A loop arginine, which meets aspartates from the antibody in the starting model, is the most distinctive residue of this site on the target, a 2Fe-2S ferredoxin-type domain-containing protein from Hymenobacteraceae. The binder is an antibody Fv. Every structure and binding effect here comes from computation, not measurement.

Target sequence: MPNLVVQNLANRVVKVAQGQTLLKALQADYIDWMHACGAKGRCTTCRLVVVEGLQHFGPLTESEEKCRAKGRLNDNERLACQCTLTGGDAIGLVPEQTKLPHLTYTD

Starting design: VH: QVQLVQSGAEVKKPGASVKVSCKASGYTFTGYGIHWVRQAPGQGLEWMGYIHPKNGVTKYNEKFKGKATMTSDTSASTAYMELSSLRSDDTAVYYCAREILSNRKLDYWGQGTTVTVSS VL: DIVMTQSPSTLSASVGDRVTITCKASQSIDDLVAWYQQKPGKAPKLLISDADSLESGVPSRFSGSGSGTEFTLTISSLQPDDFATYFCQQKDLYPFTFGQGTKLEIK

Predicted complex (target, then binder):
């Protein structure tokens, strides 16, 4: 079962079940994560900046491809509401623009 | 039955201050942000800022920095907004609203507090 | 700041009419738009979030659509209870901003 490490949330380790989106895994661990469009993949507020292990993510979804085509999702970023971990562990961080006011970030 | 109940109408003279309260019930107060929105007579809605009751963190619309001060009292489940150095153009209805933080959704609103500033 | 421009400012219509209100954003905001109804002397009521997500208890004759910079609120068959002022709001960037409002009046 792959681990996601959220580097700027004090290296919090989150277990990601096969087929589970990162957002569902984060929510299961009670980690608040921005998803302003309601996790529909129509916005990029749920994006994760991938520091390490990008090759371990499942394929880009159609929603993620659309966001990239609009220039609102970079090629080192994945939508937490859309993406899965299939090939191993990953390290990511919460972007500055989507940080939540009630959380303490370690960067 | 989420409810936000605001303090009553206020009539103030220019230069005075006013503190509007917003008492929350029916949910965990520290789990949601509280936003303040104003509506001047015959005008649209203007976002003033928010406070998160869990840690007291605020964000202000630049227009209202120095005018508005947002605080909260978690033991009373109440958010406050103080307006200082009142002017006649501060006359408005002031609403509090609850935000679903991770969704940026203002789902429940207080009934509004009318503040009238006149000499 | 992101400017939200509504049209029309006033709309006269009859019970049973289909009405459409348009909101334009000064920049792309994905689907990060909410719609509110406000009756005289009352607080705004959230109708639609994320451009098209109907809030619980809102009648199904209300619908929303759009993405990017153009958004619409549609009432498929106008009822007497629907005569009010309607506002769009962007929730992409702080400060949150509202359209100037559309007053829906009885013809």
């Amino acid at each position: 079962m792959p681990n996601l490490v959220v580097q700027n949330l004090a290296n919090r380790v989150v277990k990601v079940a096969q087929g589970q989106t990162l957002l569902k895994a984060l929510q299961a661990d009670y980690i608040d994560w921005m998803h302003a469009c309601g996790a529909k993949g129509r916005c990029t507020t749920c994006r994760l900046v991938v520091v390490e292990g990008l090759q371990h993510f499942g394929p880009l979804t159609e929603s993620e491809e659309k966001c990239r085509a609009k220039g609102r999702l970079n090629d080192n970023e994945r939508l937490a509401c859309q993406c899965t971990l299939t090939g191993g562990d990953a390290i990511g961080l919460v972007p500055e623009q989507t940080k939540l006011p009630h959380l303490t970030y370690t960067d | 039955q989420v409810q936000l109940v605001q303090s009553g109408a206020e009539v103030k003279k220019p230069g005075a201050s006013v503190k509007v309260s917003c008492k929350a019930s029916g949910y965990t107060f520290t789990g949601y942000g509280i936003h303040w929105v104003r509506q001047a007579p015959g005008q649209g809605l203007e976002w003033m800022g928010y406070i998160h009751p869990k840690n007291g963190v605020t964000k202000y619309n630049e227009k209202f920095k120095g005018k508005a001060t947002m605080t909260s009292d978690t033991s009373a489940s109440t958010a406050y907004m103080e307006l200082s150095s009142l002017r006649s153009d501060d006359t408005a209805v002031y609403y509090c609203a609850r935000e679903i933080l991770s969704n940026r959704k203002l789902d429940y609103w207080g009934q509004g507090t009318t503040v009238t500033v006149s000499s | 700041d992101i400017v939200m421009t509504q049209s029309p400012s006033t709309l006269s219509a009859s019970v049973g009419d289909r009405v459409t209100i348009t909101c334009k954003a000064s920049q792309s905001i994905d689907d990060l738009v909410a719609w509110y109804q406000q009756k005289p002397g009352k607080a705004p009521k959230l109708l639609i979030s994320d451009a098209d997500s109907l809030e619980s208890g809102v009648p199904s004759r209300f619908s929303g659509s759009g993405s990017g910079t153009e958004f619409t609120l549609t009432i498929s068959s106008l009822q007497p209870d629907d005569f009010a002022t309607y506002f769009c709001q962007q929730k992409d960037l702080y400060p949150f901003t509202f359209g100037q409002g559309t007053k829906l009046e009885i013809k």

Numbering runs sequentially along each chain rather than by an antibody scheme. Numbered residues belong to the target unless marked heavy-chain or light-chain.

## Leucine in CDR-H3

What does heavy-chain L101V do to complex formation?

Complex formation is predicted to be favoured, and the mutation is kept. Leucine lies against Pro101 and His102, whereas valine meets Leu100 and Pro101. The shorter side chain may fit this nonpolar patch better.

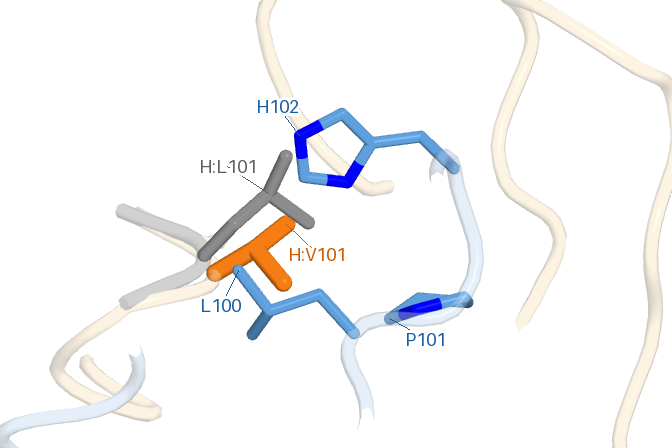
Heavy-chain L101V, with the old side chain gray, the new one orange, and target Leu100, Pro101 and His102 blue. Throughout, dashed lines are the polar contacts of just the one model drawn; some don't hold up in repeat predictions, and the text doesn't count them.

## Asparagine in CDR-H3

Would you expect heavy-chain N103Q to loosen the binder's hold?

No, the predicted hold tightens, and glutamine is carried forward. Asparagine hydrogen-bonds to His35, while glutamine only grazes His35 and Ala36, so the contacts do not explain the gain.

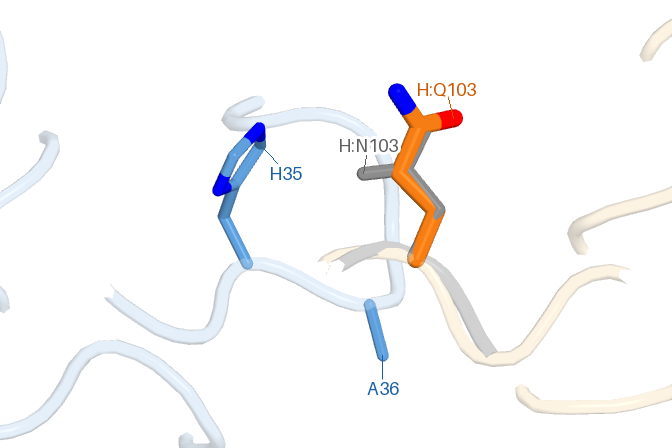
Heavy-chain N103Q beside target His35 and Ala36.

## A tyrosine and two aspartates

Would heavy-chain Y50H + light-chain D30L + light-chain D52N be preferred over the best design so far?

No, the mutant is predicted to bind worse. Histidine gives up tyrosine's contact with Pro101. Leucine rests against Cys43, Lys70 and Arg72 but cannot keep the Arg72 salt bridge, and asparagine replaces the Arg42 salt bridge with hydrogen bonds to Lys40 and Arg42. Lost charge pairing plausibly contributes, though no mutation is isolated.

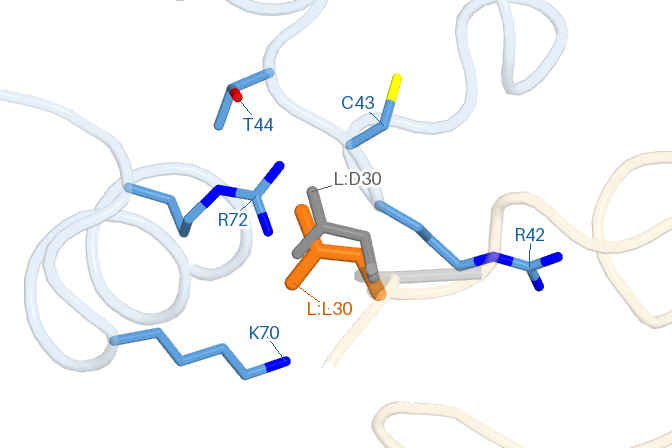
Light-chain D30L among target Arg42, Cys43, Thr44, Lys70 and Arg72.

## Three polar side chains

How does heavy-chain N55V + light-chain S53Y + light-chain K91M change binding?

It erodes predicted binding severely. The original residues hydrogen-bond to the Pro101 backbone, Lys40 and the Ala36 backbone, respectively. Valine and methionine side chains cannot donate such bonds, but the mutant cannot be placed reliably on the target, so its contacts are unknown.

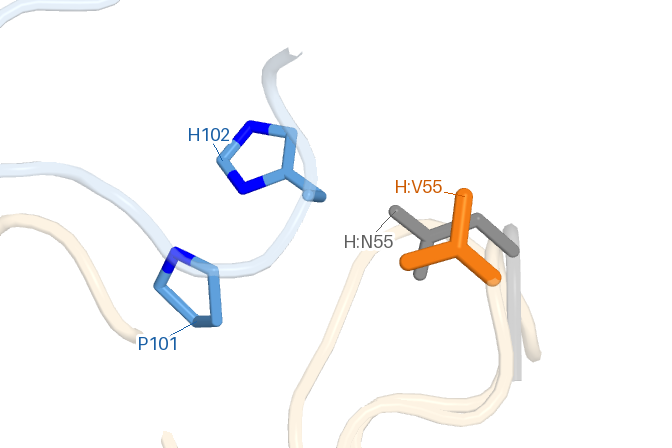
Heavy-chain N55V with target Pro101 and His102.

## Serine in CDR-H3

What happens to complex formation with heavy-chain S102R?

It is predicted to be about the same, so serine stays. Arginine retains the backbone hydrogen bonds to His35 and Ala36, adding packing against Asp32 and His35 and a salt bridge to Asp32. Heavy-chain Val101 loses a contact with His102, which may offset these additions.

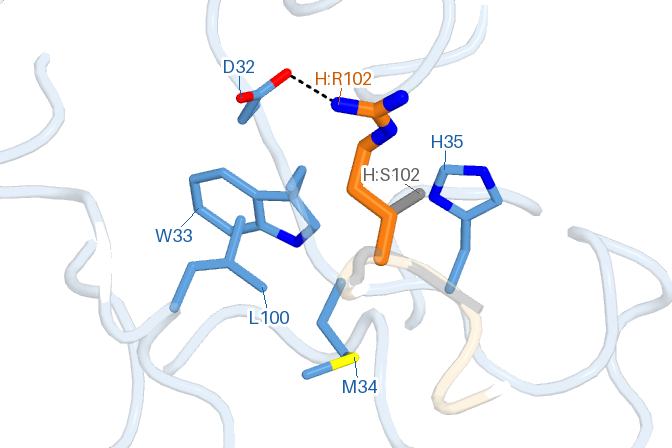
Heavy-chain S102R near target Asp32, Trp33, Met34 and His35.

## Leucine in CDR-L1

Should light-chain L32M loosen the hold on the target?

Yes, the modelled hold loosens. Leucine nestles against Ala36, Cys37 and Cys43, and methionine misses Cys37. A compact, branched side chain probably suits this spot better than a flexible one.

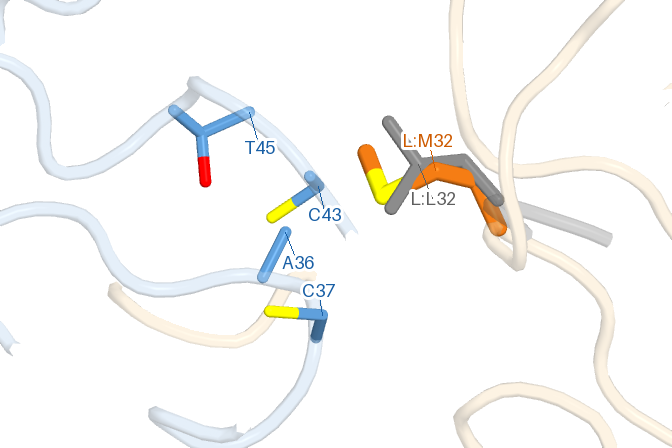
Light-chain L32M with target Ala36, Cys37, Cys43 and Thr45.

## Histidine in CDR-H2

Would heavy-chain H52Y engage the target better than the best design so far?

No, it is predicted to bind far worse. Histidine sits against His102, whereas tyrosine meets Pro101, and heavy-chain Lys54 also loses His102. The larger ring may fit this loop poorly.

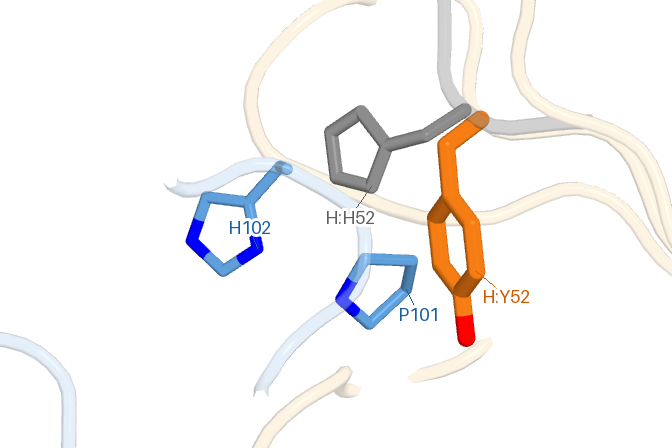
Heavy-chain H52Y beside target Pro101 and His102.

## Valine in CDR-H2

Briefly, how does heavy-chain V57Y affect binding?

It leaves predicted binding roughly as it is, and valine remains. Tyrosine makes fuller contact with Pro101, which valine scarcely reaches, but extra packing at this edge apparently adds little.

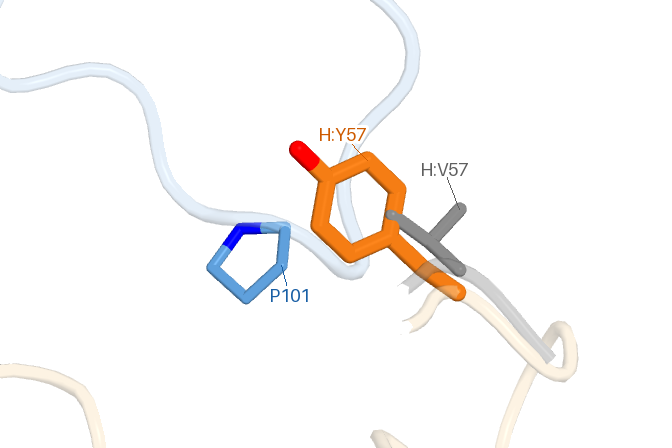
Heavy-chain V57Y next to target Pro101.

## Lysine, serine and aspartate

How does complex formation respond to heavy-chain K54Q + light-chain S53D + light-chain D92Y?

It is predicted to be disfavoured. Glutamine keeps lysine's His102 contact and adds a hydrogen bond to its backbone, while aspartate turns a hydrogen bond with Lys40 into a salt bridge. Tyrosine reduces the Arg72 salt bridge to a hydrogen bond, possibly outweighing both, although the effects cannot be separated.

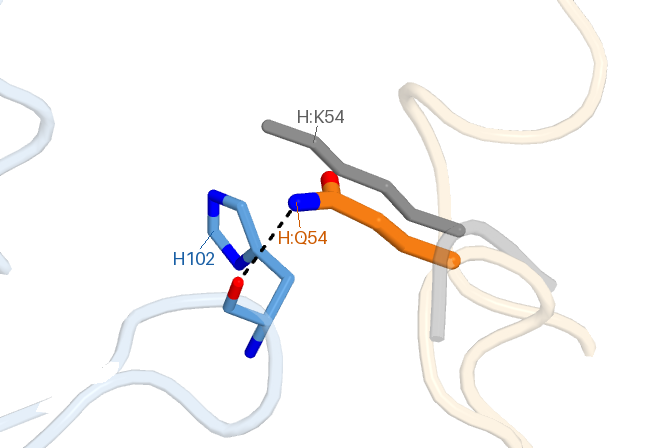
Heavy-chain K54Q with target His102.

## CDR-H3 and CDR-L1 together

Would you expect heavy-chain S102T + heavy-chain Q103Y + light-chain D31V to loosen the hold?

No, the predicted hold tightens, and all three are carried forward. Threonine preserves the backbone bonds to His35 and Ala36 while adding packing against Asp32, Trp33 and His35. Tyrosine lies along His35 and Gly38, where glutamine made little contact. Valine still touches Arg42 but forfeits the salt bridge. Broader packing may explain the gain, which belongs to the group as a whole.

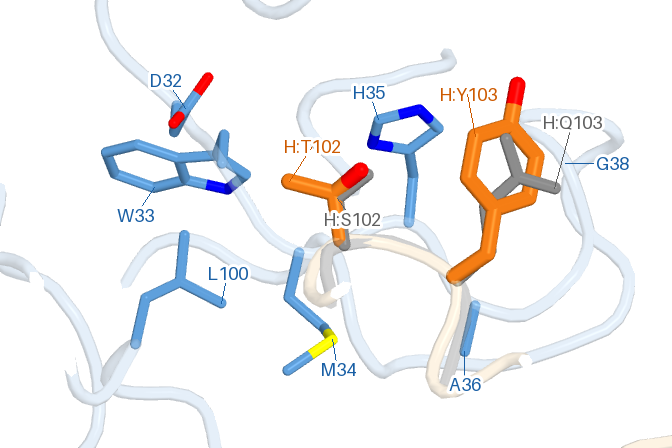
Heavy-chain S102T + Q103Y along target Asp32, Trp33, His35, Ala36 and Gly38.

## Two arginines and a leucine

Is heavy-chain H52R + light-chain S28R + light-chain D30L preferable to the best design so far?

No, its computed binding is far weaker. The heavy-chain arginine keeps Pro101 and bonds to the Lys99 backbone, but leaves His102. The light-chain mutations remove a backbone hydrogen bond and a salt bridge to Arg72. Both regions are disturbed, so the cost may be shared.

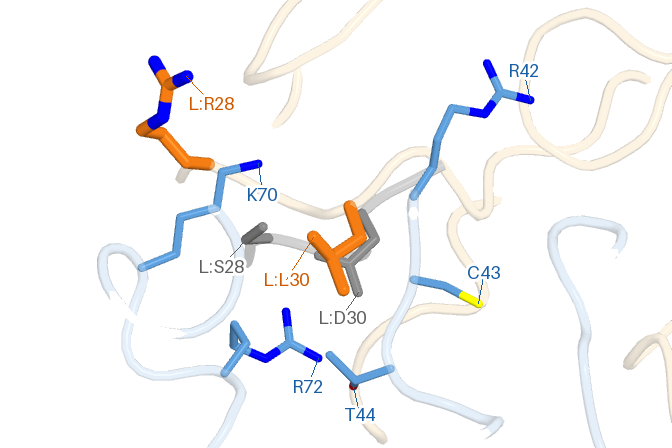
Light-chain D30L + S28R near target Cys43, Thr44, Lys70 and Arg72.

## Tryptophan in CDR-L1

What does light-chain L32W do to binding?

It erodes predicted binding sharply. Tryptophan keeps Ala36 but exchanges Cys43 for Met34 and Thr45. Backbone hydrogen bonds from heavy-chain Thr102 to Ala36 and light-chain Ser28 to Arg72 disappear, suggesting that the bulky ring displaces its neighbours.

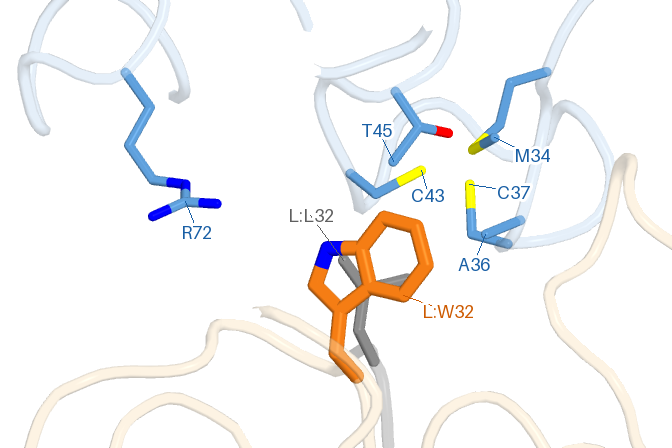
Light-chain L32W among target Met34, Ala36, Cys43, Thr45 and Arg72.

## Light-chain charges

Does light-chain D30L + V31E + D92Y favour complex formation?

No, it is predicted to be strongly disfavoured. Both aspartates' salt bridges to Arg72 vanish, as does the bond from light-chain Ser28, and tyrosine finds no lasting partner. Glutamate touches Arg42 as valine does, without a salt bridge. Leaving Arg72 unpaired is a likely cause.

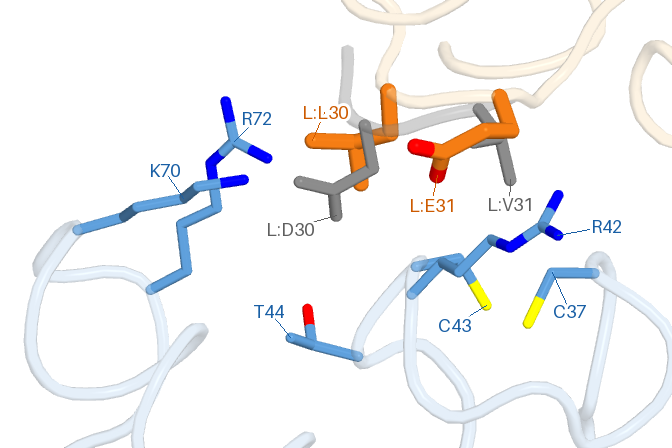
Light-chain D30L + V31E with target Cys37, Arg42, Cys43 and Arg72.

## Aspartate in CDR-L1

Would light-chain D30Y loosen the binder's grip?

Yes, it is predicted to loosen. Tyrosine preserves packing against Cys43 and Arg72 but offers the arginine a hydrogen bond in place of a salt bridge. This single mutation suggests that the negative charge matters.

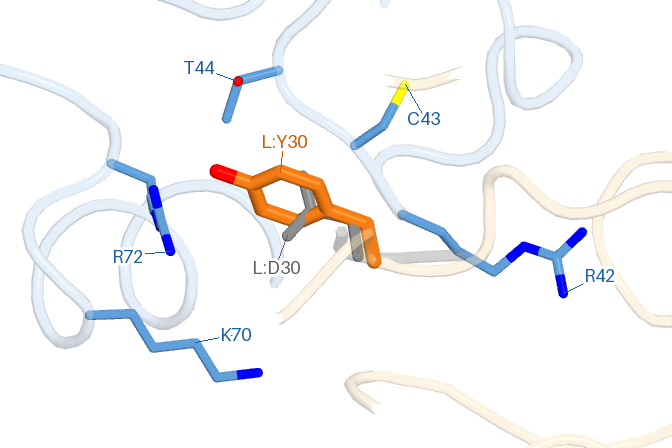
Light-chain D30Y near target Arg42, Cys43, Lys70 and Arg72.

## Arginine in CDR-H2

Would heavy-chain H52R alone be preferred for engaging the target?

No, the best design so far is predicted to bind far better. Both side chains contact Pro101 and His102, so the contacts leave the drop unexplained. Histidine's compact shape may be important.

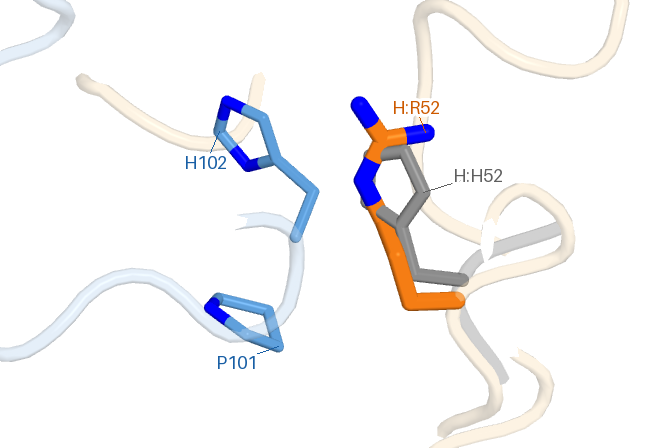
Heavy-chain H52R beside target Pro101 and His102.

## Tyrosine in CDR-H2

How does heavy-chain H52Y change binding in the present background?

It again erodes predicted binding, though less steeply. Tyrosine now keeps both Pro101 and His102, but heavy-chain Lys54 loses His102 and heavy-chain Thr102 trades Trp33 for Leu100. The larger ring seems to unsettle nearby packing.

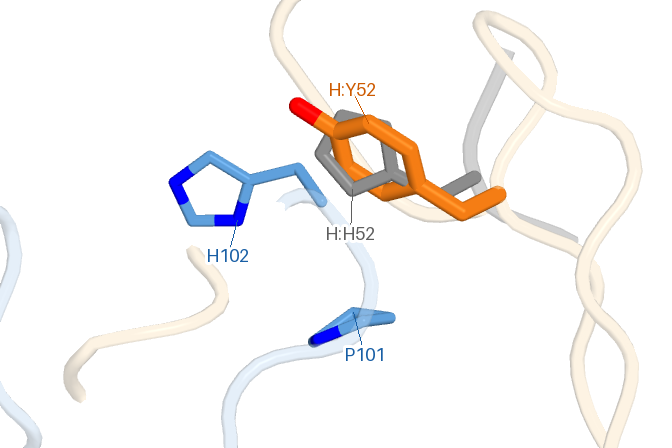
Heavy-chain H52Y with target Pro101 and His102.

## Valine in CDR-L1

What effect does light-chain V31Y have on complex formation?

Complex formation is predicted to be disfavoured. Valine and tyrosine both lean on Arg42, and the contacts offer no clear reason for the difference.

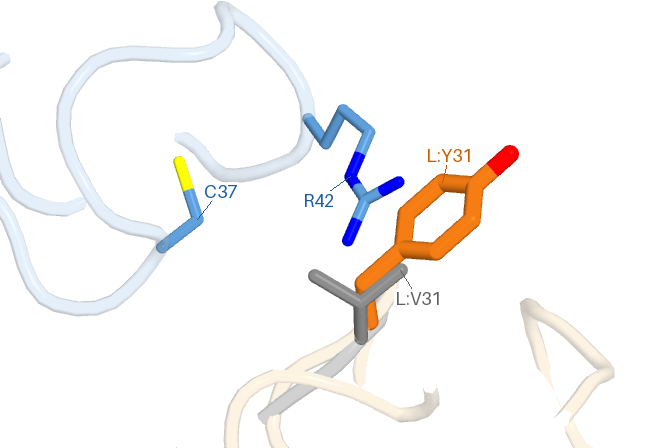
Light-chain V31Y beside target Cys37 and Arg42.

## What the target wants

The best design overall carries heavy-chain L101V + S102T + N103Y and light-chain D31V. It is predicted to bind far better than the start, with a confidently modelled interface.

Final design: VH: QVQLVQSGAEVKKPGASVKVSCKASGYTFTGYGIHWVRQAPGQGLEWMGYIHPKNGVTKYNEKFKGKATMTSDTSASTAYMELSSLRSDDTAVYYCAREIVTYRKLDYWGQGTTVTVSS VL: DIVMTQSPSTLSASVGDRVTITCKASQSIDVLVAWYQQKPGKAPKLLISDADSLESGVPSRFSGSGSGTEFTLTISSLQPDDFATYFCQQKDLYPFTFGQGTKLEIK

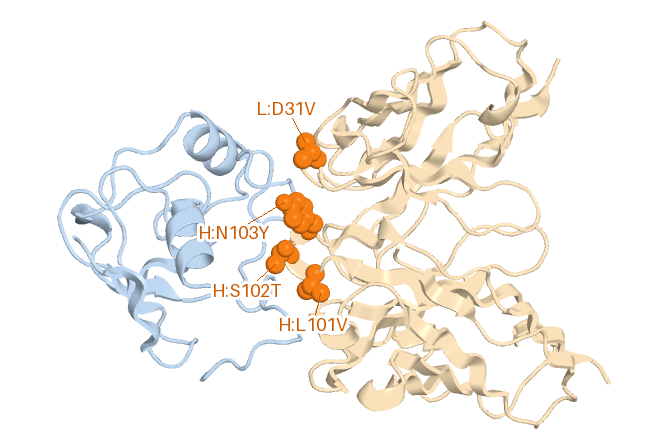
The final complex, with the target pale blue, the binder pale orange and side chains that differ from the start as orange spheres.

The predictions favour negative charge facing Arg72, supplied by light-chain Asp30 and Asp92. At Arg42, the preferred design keeps a salt bridge from light-chain Asp52, with light-chain Val31 packed alongside. Light-chain Leu32 suits Ala36 and Cys43 better than methionine or tryptophan does.

Around Leu100, Pro101 and His102, the models favour compact side chains at heavy-chain Val101 and His52. Around His35, they favour backbone pairing with added packing, as provided by heavy-chain Thr102 and Tyr103, though these were assessed only together with light-chain Val31. The hydrogen bonds from heavy-chain Asn55 and light-chain Lys91 to the target backbone also look worth preserving.

The predictions argue against neutralising the partners of Arg72, or enlarging heavy-chain His52, light-chain Val31 or light-chain Leu32. An extra contact alone is not enough to improve predicted binding.